Changing a nanobody against a BrnT family toxin

The target is a bacterial BrnT family toxin: MQLAWDPKKAAYNLRKHGVSFKEAATVFGDPFTVTFGDPDHSTEENRYLTIGRSENQSMLIVVHADRGEEVRIISARRATPRERRFYEEKEQT

The binder starts as this nanobody, numbered sequentially rather than by an antibody scheme: DVQLVESGGGLVQAGGSLRLSCAASGFIFRLDSLYWGRQAPGKGREWVSGINLFNGATAYASSVKGRFTISRDNAKNTLYLQMNNLKPEDTALYYCARRAPIAPFDYLDYWGQGTQVTVSS

Co-folded model of the target and the binder:
Amino acid sequence: MQLAWDPKKAAYNLRKHGVSFKEAATVFGDPFTVTFGDPDHSTEENRYLTIGRSENQSMLIVVHADRGEEVRIISARRATPRERRFYEEKEQT
Amino acid sequence: DVQLVESGGGLVQAGGSLRLSCAASGFIFRLDSLYWGRQAPGKGREWVSGINLFNGATAYASSVKGRFTISRDNAKNTLYLQMNNLKPEDTALYYCARRAPIAPFDYLDYWGQGTQVTVSS
Repeated sequence: MQLAWDPKKAAYNLRKHGVSFKEAATVFGDPFTVTFGDPDHSTEENRYLTIGRSENQSMLIVVHADRGEEVRIISARRATPRERRFYEEKEQT
Repeated sequence: DVQLVESGGGLVQAGGSLRLSCAASGFIFRLDSLYWGRQAPGKGREWVSGINLFNGATAYASSVKGRFTISRDNAKNTLYLQMNNLKPEDTALYYCARRAPIAPFDYLDYWGQGTQVTVSS
């Protein structure tokens, strides 16, 4: 898996959400991540939502595109309490 | 309809090895997770090891880490569990499972029927 992103989007995301794409990328090392298809973005590329834990132990939601072996990070934010509980229930099973 | 069929169980002496196989029939999406669980007599189900098909990351329960190795063969649609240095407490029905995301923040689990592993001292 190769990770990529647009540096302008990374800078915007850090200002808006307080989450760097460098940290968001570490989510993809978490074996307990869950990835969902994003049906609202069925246009020219497949978009996905991944919930997982970063290397800093932050629970993140990462929006990304998948182009074969390359995953392109589009946005990242902290999970809501409800989203975090979803992940934590799965982690304990 | 996805079916999961485990094999490779049996009777083995403590310190021995077994390799379990899980043949999956049907379609498995790249977003799924595959894992091995076990259930000893009179006990609840215990998660043993898993592989996330999206990122390829693996995880192990602390009780088996260093002794068990999970792997897959995508061409054969098969999940493996190599079990080394087996102990009597590893005696259980071993089953594979598929966890499939079906909607944002929702999933279904699919289970095999299991294969028995018995470790004698």

All structures and binding effects here are computed rather than measured, and they may be mistaken.

If the binder were changed from N to Y at position 55, would it lose grip on the target? Yes, its predicted grip loosens sharply. N55, in CDR2, hydrogen bonds to the backbone of the target's F28 and D30, bonds to target T33, and rests against F28. With tyrosine, the binder has no reliable placement. A compact amide can both donate and accept hydrogen bonds close to a backbone, and a long aromatic side chain probably cannot reproduce that geometry. The starting design remains the incumbent, the best so far.

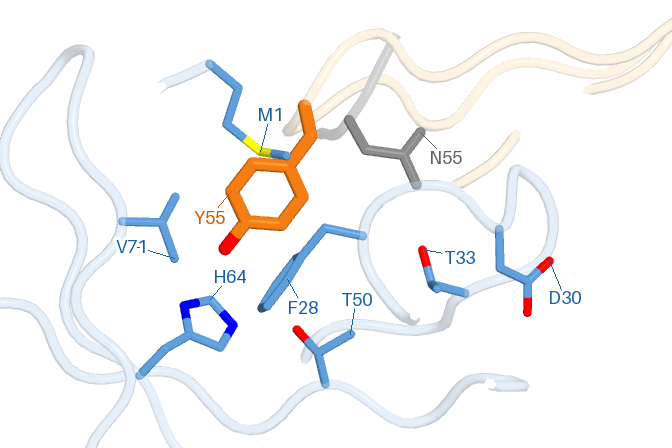
N to Y at position 55, with the old side chain in gray, the new one in orange, and target residues including F28, D30 and T33 in blue. In every panel, a dashed line is a polar contact in that particular model; only those that persist from model to model count as bonds in the text.

Would you keep or drop a variant with A to V at position 57 and L to Y at position 108? Drop it; predicted binding suffers badly. A57 in CDR2 lies against the target's P31, while L108 in CDR3 has no lasting contact. The variant finds no convincing bound position. Branched valine may crowd a spot that suits alanine's methyl group, but the two changes cannot be judged separately.

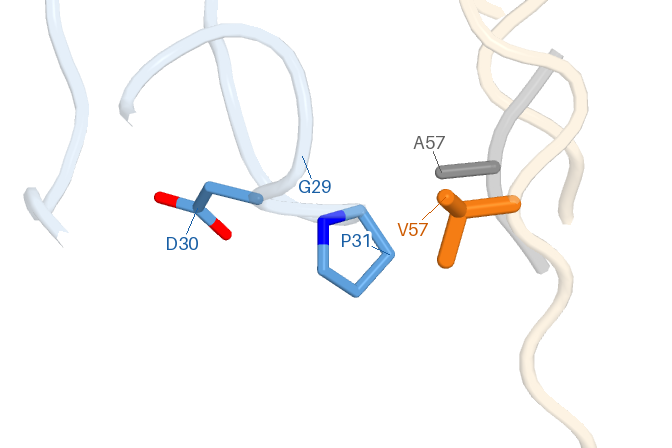
A to V at position 57, beside target G29, D30 and P31.

What is the net effect of changing the incumbent from T to F at position 58? A net gain in predicted binding, making this variant the new incumbent. Both threonine and phenylalanine at this CDR2 position only graze the target's P31, and elsewhere the binder's R99 loses its hydrogen bond to target T93. The contacts do not explain the gain.

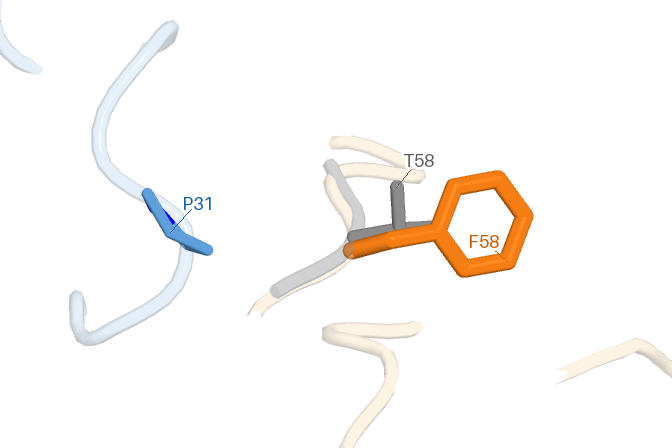
T to F at position 58, near target P31.

Should we expect N to E at position 55, together with A to R at position 59, to boost binding? No, expect a steep decline. The modelled complex becomes uncertain. Glutamate cannot donate hydrogen bonds as N55 does, and arginine is a long, charged replacement for A59, which nestles against the target's P31 and F32. Either CDR2 change could be responsible.

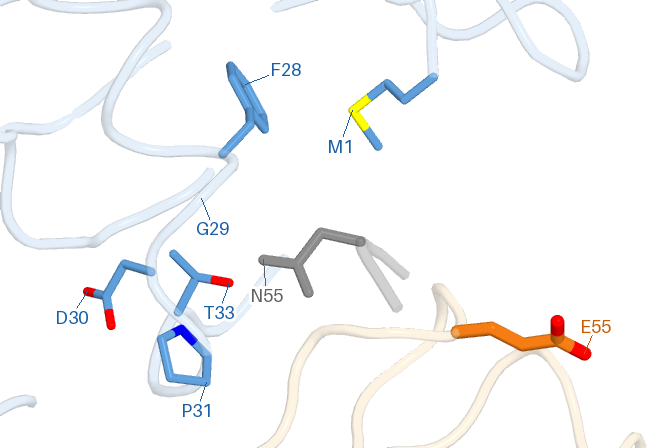
N to E at position 55, overlaid on the earlier design's pose near target F28, D30, P31 and T33.

Would F to Y at position 54, with N to G at position 55, strengthen the binder's grip? No, the pair is predicted to weaken it greatly. F54 in CDR2 sits against the target's M1, F28, T35 and H64, but the variant cannot be placed well enough to say what tyrosine does there. Glycine removes the hydrogen-bonding side chain of N55, a plausible cause that this pair does not isolate.

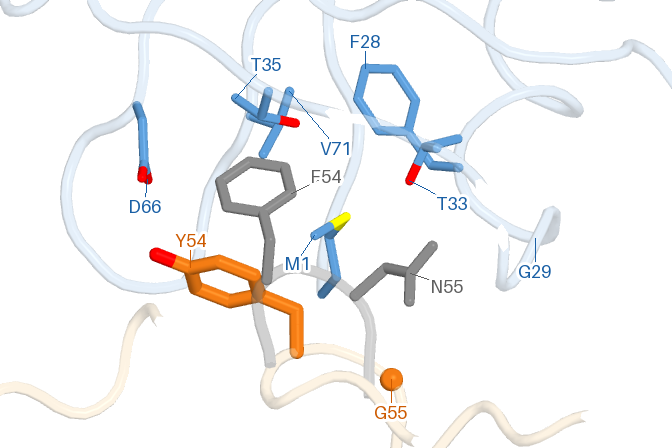
F to Y at position 54 and N to G at position 55, overlaid on the earlier design's pose near target M1, F28, T33, T35 and D66.

What verdict would you give P to L at position 104? Unfavourable; computed binding goes far down. P104 in CDR3 only brushes the target's F36 and G37, yet with leucine this design has no dependable binding position. Leucine is larger than proline and leaves the backbone freer, but such light contacts do not account for so large a loss.

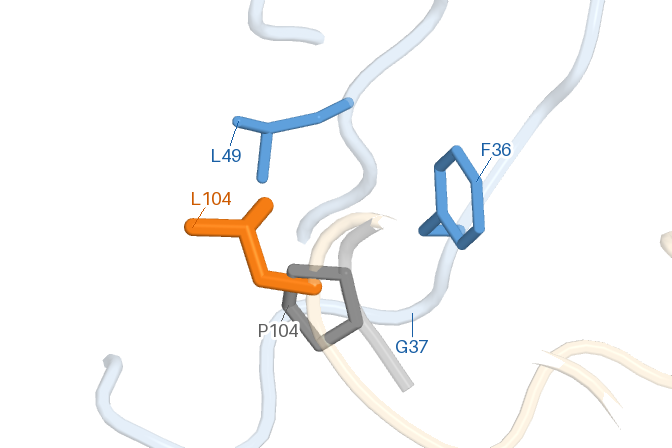
P to L at position 104, with target F36, G37 and L49.

If the binder went from F to P at position 58, would its hold loosen? Yes, the predicted hold is far weaker. F58 hardly meets the target's P31, so little direct contact is at stake, yet the variant has no clear fit. Proline restricts the backbone and lacks an amide hydrogen, so it may distort the stretch that presents the binder's A57 and A59.

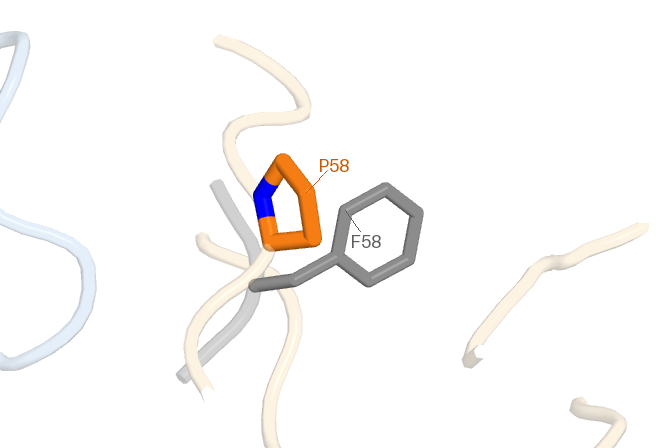
F to P at position 58, with no target residue close enough to be drawn.

Is a variant with A to N at position 57 and Y to L at position 107 one to keep or drop? Drop it; modelled binding falls heavily. In the incumbent, A57 touches target P31, and Y107 in CDR3 leans on the target's helical F86 and K90. No trustworthy complex emerges for the variant. Added polar bulk at 57 or the loss of a broad ring at 107 could each be to blame.

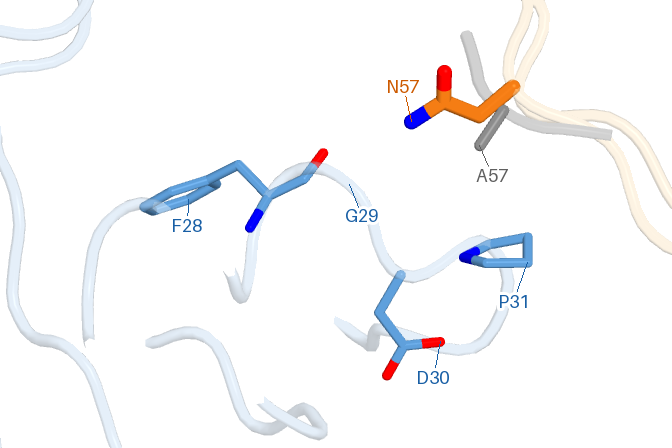
A to N at position 57, overlaid on the earlier design's pose near target F28, G29, D30 and P31.

What is the net effect of R to N at position 99? A large net loss in predicted binding. In the incumbent, this CDR3 arginine hydrogen bonds to the backbone of the target's K90. With asparagine the binder's placement is unresolved, perhaps because the shorter, neutral side chain lacks arginine's reach and charge.

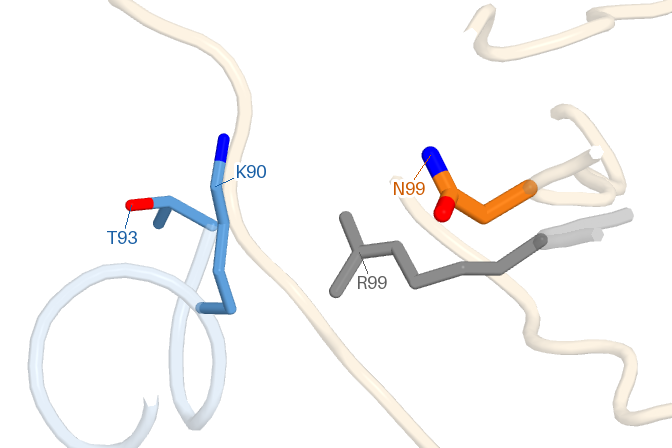
R to N at position 99, overlaid on the earlier design's pose near target K90 and T93.

Should we expect a boost from A to L at position 59? No, expect binding to drop a long way. A59 fits against the target's P31 and F32, and leucine leaves the binder without a credible fit. Leucine is hydrophobic like those neighbours, so size is the likelier problem, a reading consistent with the earlier variant that put arginine here.

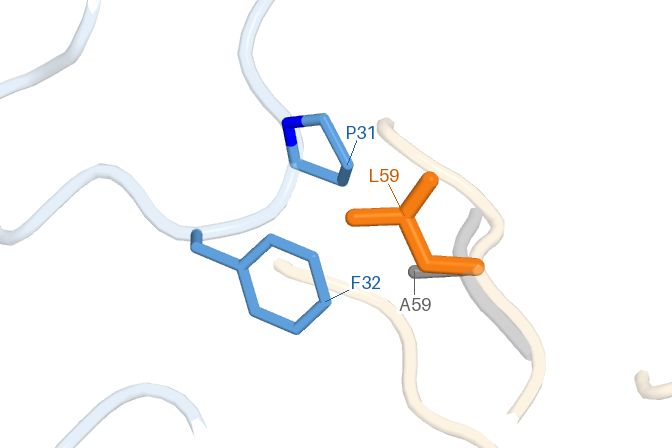
A to L at position 59, overlaid on the earlier design's pose beside target P31 and F32.

Would S to T at position 33, with F to Y at position 54, strengthen the grip? Yes, predicted binding strengthens, and both changes join F58 in the new incumbent. Y54 keeps the ring's contacts with the target's M1, F28, T35 and H64, and it now also rests against D66 and hydrogen bonds to both H64 and D66. In CDR1, the binder's S33 has no steady contact, while its replacement just grazes the target's own T33. The binder's R30 also gains a hydrogen bond to target Y48.

Tyrosine seems well matched to a hydrophobic patch with a polar edge, though the credit belongs to the pair. The result also suggests that losing N55 is what hurts the earlier variant containing Y54.

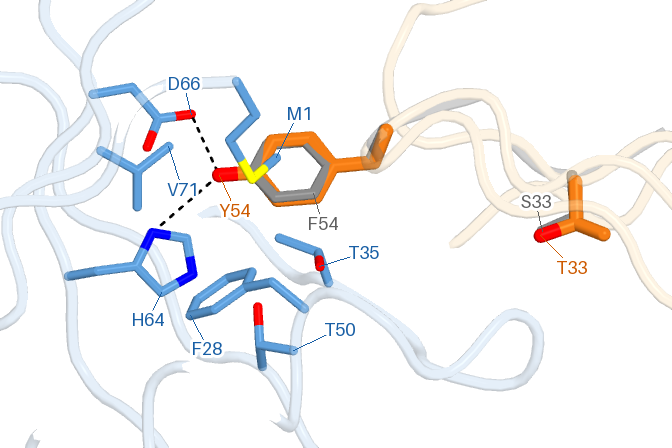
F to Y at position 54 and S to T at position 33, with target residues including M1, F28, T35, H64 and D66.

What verdict does R to W at position 99 deserve? Unfavourable; predicted binding goes down sharply. In this incumbent, R99 lies along the target's K90. Tryptophan keeps that contact and adds target V34 and F86, but the binder's N55 stops resting on target F28, and its Y107 no longer packs against K90. The bulky, neutral ring may win local contact at the expense of the wider fit.

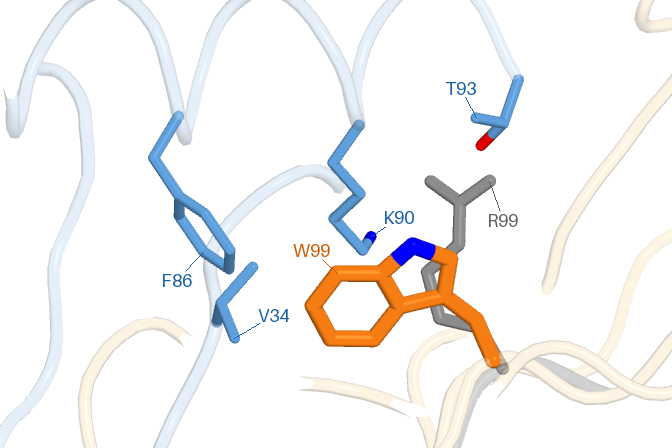
R to W at position 99, among target V34, F86, K90 and T93.

If we made Y to E at position 54 and D to N at position 106, would the binder lose grip? Yes, its computed grip loosens greatly. The variant has no settled position on the target. Glutamate gives up the ring of Y54 and would bring a negative charge near the target's acidic D66. That seems the likelier cause, since D106 in CDR3 only skims target F36 and F86, but neither change is tested alone.

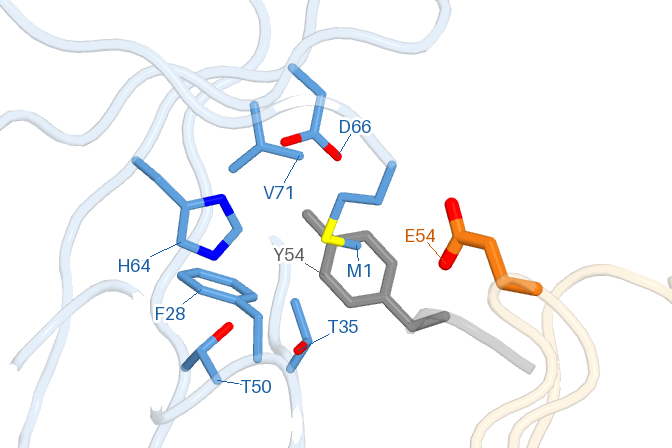
Y to E at position 54, overlaid on the earlier design's pose near target F28, T35, H64 and D66.

Would you keep R to W at position 30, or drop it? Drop it; binding is predicted to suffer severely. R30 in CDR1 forms a salt bridge with the target's D66 and a hydrogen bond with its Y48. Tryptophan has no positive charge to pair with the aspartate, which probably helps explain why the variant cannot be reliably placed.

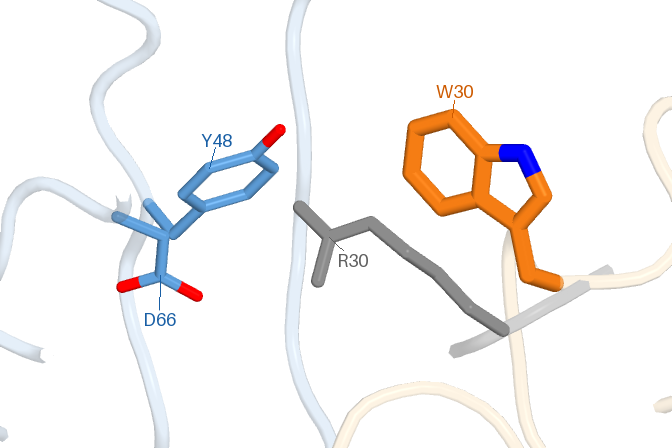
R to W at position 30, beside target Y48 and D66.

What is the net effect of Y to H at position 54 together with Y to R at position 107? A large net loss in modelled binding, with no clear bound arrangement. Histidine is shorter than Y54 and may not reach the target's H64 and D66. Y107 lies against target F86 and K90 and, in this incumbent, hydrogen bonds to K90, where arginine would put like charges together. The share of each change is unknown.

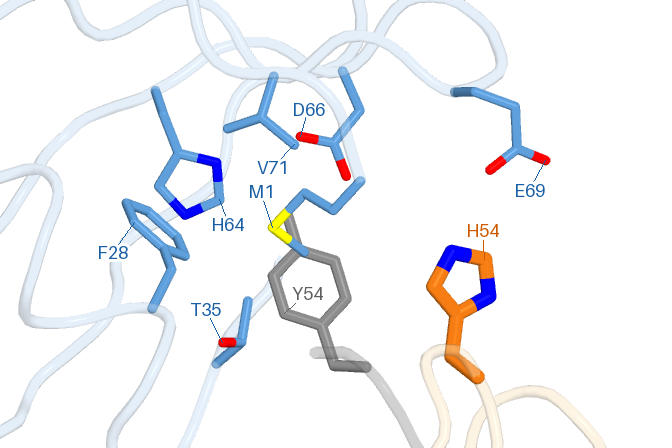
Y to H at position 54, overlaid on the earlier design's pose near target F28, T35, H64 and D66.

Should we expect P to L at position 104 to boost binding in the current incumbent? Yes, a boost is predicted, and this variant becomes the incumbent. Where proline only brushes the target's F36 and G37, leucine settles against F36 and L49, hydrophobic strand residues that suit its nonpolar side chain. The same change fares far worse without the binder's T33 and Y54. Perhaps those residues steady the interface enough for leucine to find its place, though the contacts do not establish that.

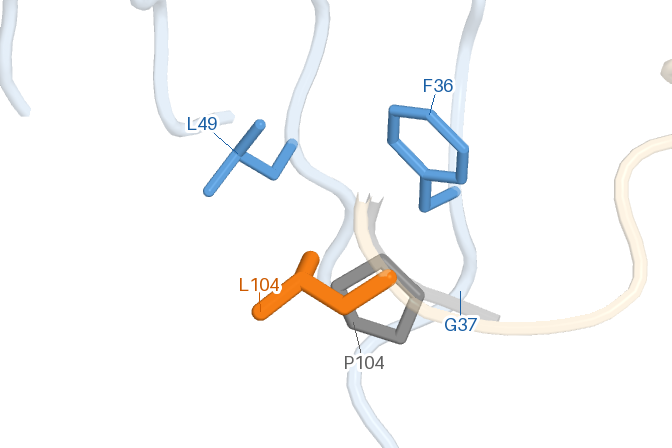
P to L at position 104, near target F36, G37 and L49.

Would L to R at position 104 tighten the binder's hold? No, it weakens the predicted grip, and leucine stays. Arginine keeps contact with the target's L49 and forms a salt bridge with its D38, but no longer lies against F36. The new charge pair apparently does not repay the lost hydrophobic contact.

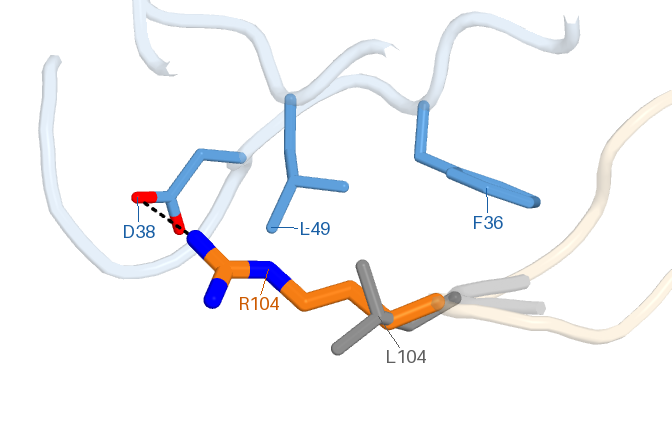
L to R at position 104, with target F36, D38 and L49.

The best design overall carries S to T at position 33, F to Y at position 54, T to F at position 58 and P to L at position 104. It is predicted to bind far better than the start, and its interface is modelled with confidence. Its sequence is: DVQLVESGGGLVQAGGSLRLSCAASGFIFRLDTLYWGRQAPGKGREWVSGINLYNGAFAYASSVKGRFTISRDNAKNTLYLQMNNLKPEDTALYYCARRAPIALFDYLDYWGQGTQVTVSS

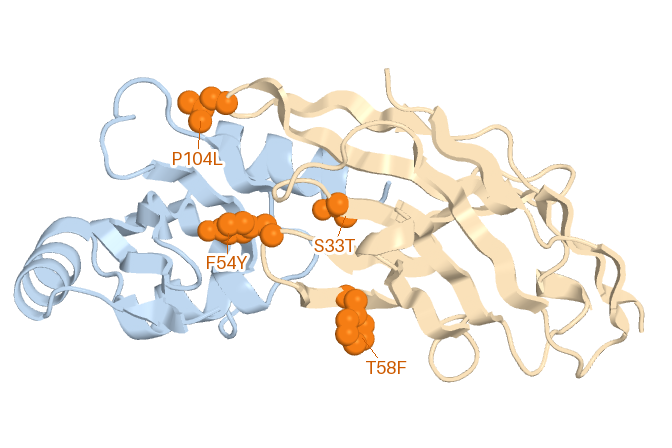
The whole final complex, with the target in pale blue, the binder in pale orange, and side chains that differ from the start as orange spheres.

What does this target want from a binder? Along the target's stretch from F28 to T33, the predictions favour compact CDR2 side chains: asparagines at 52 and 55 to hydrogen bond with the backbone, and alanines at 57 and 59 against P31. Around the target's H64, D66 and Y48, they favour a positively charged arginine at binder position 30 and a tyrosine at 54, accompanied by threonine at 33. Phenylalanine at 58 is also favoured, for reasons the contacts leave open.

In CDR3, the predictions favour hydrophobic cover for the target's F36 and L49, supplied by L104 and F105, along with Y107 against target F86 and K90 and a long, flexible arginine at 99. The binder's L31, W47 and P101 add further packing, although, like N52 and F105, they are never varied.

The predictions argue against replacing the binder's N55, enlarging its alanines at 57 and 59, putting proline at 58, or giving up the arginines at 30 and 99, with the evidence at 57 coming only from paired changes. At 104 they prefer a hydrophobic side chain to a charged one, but leucine improves on proline only in the design that already has T33 and Y54.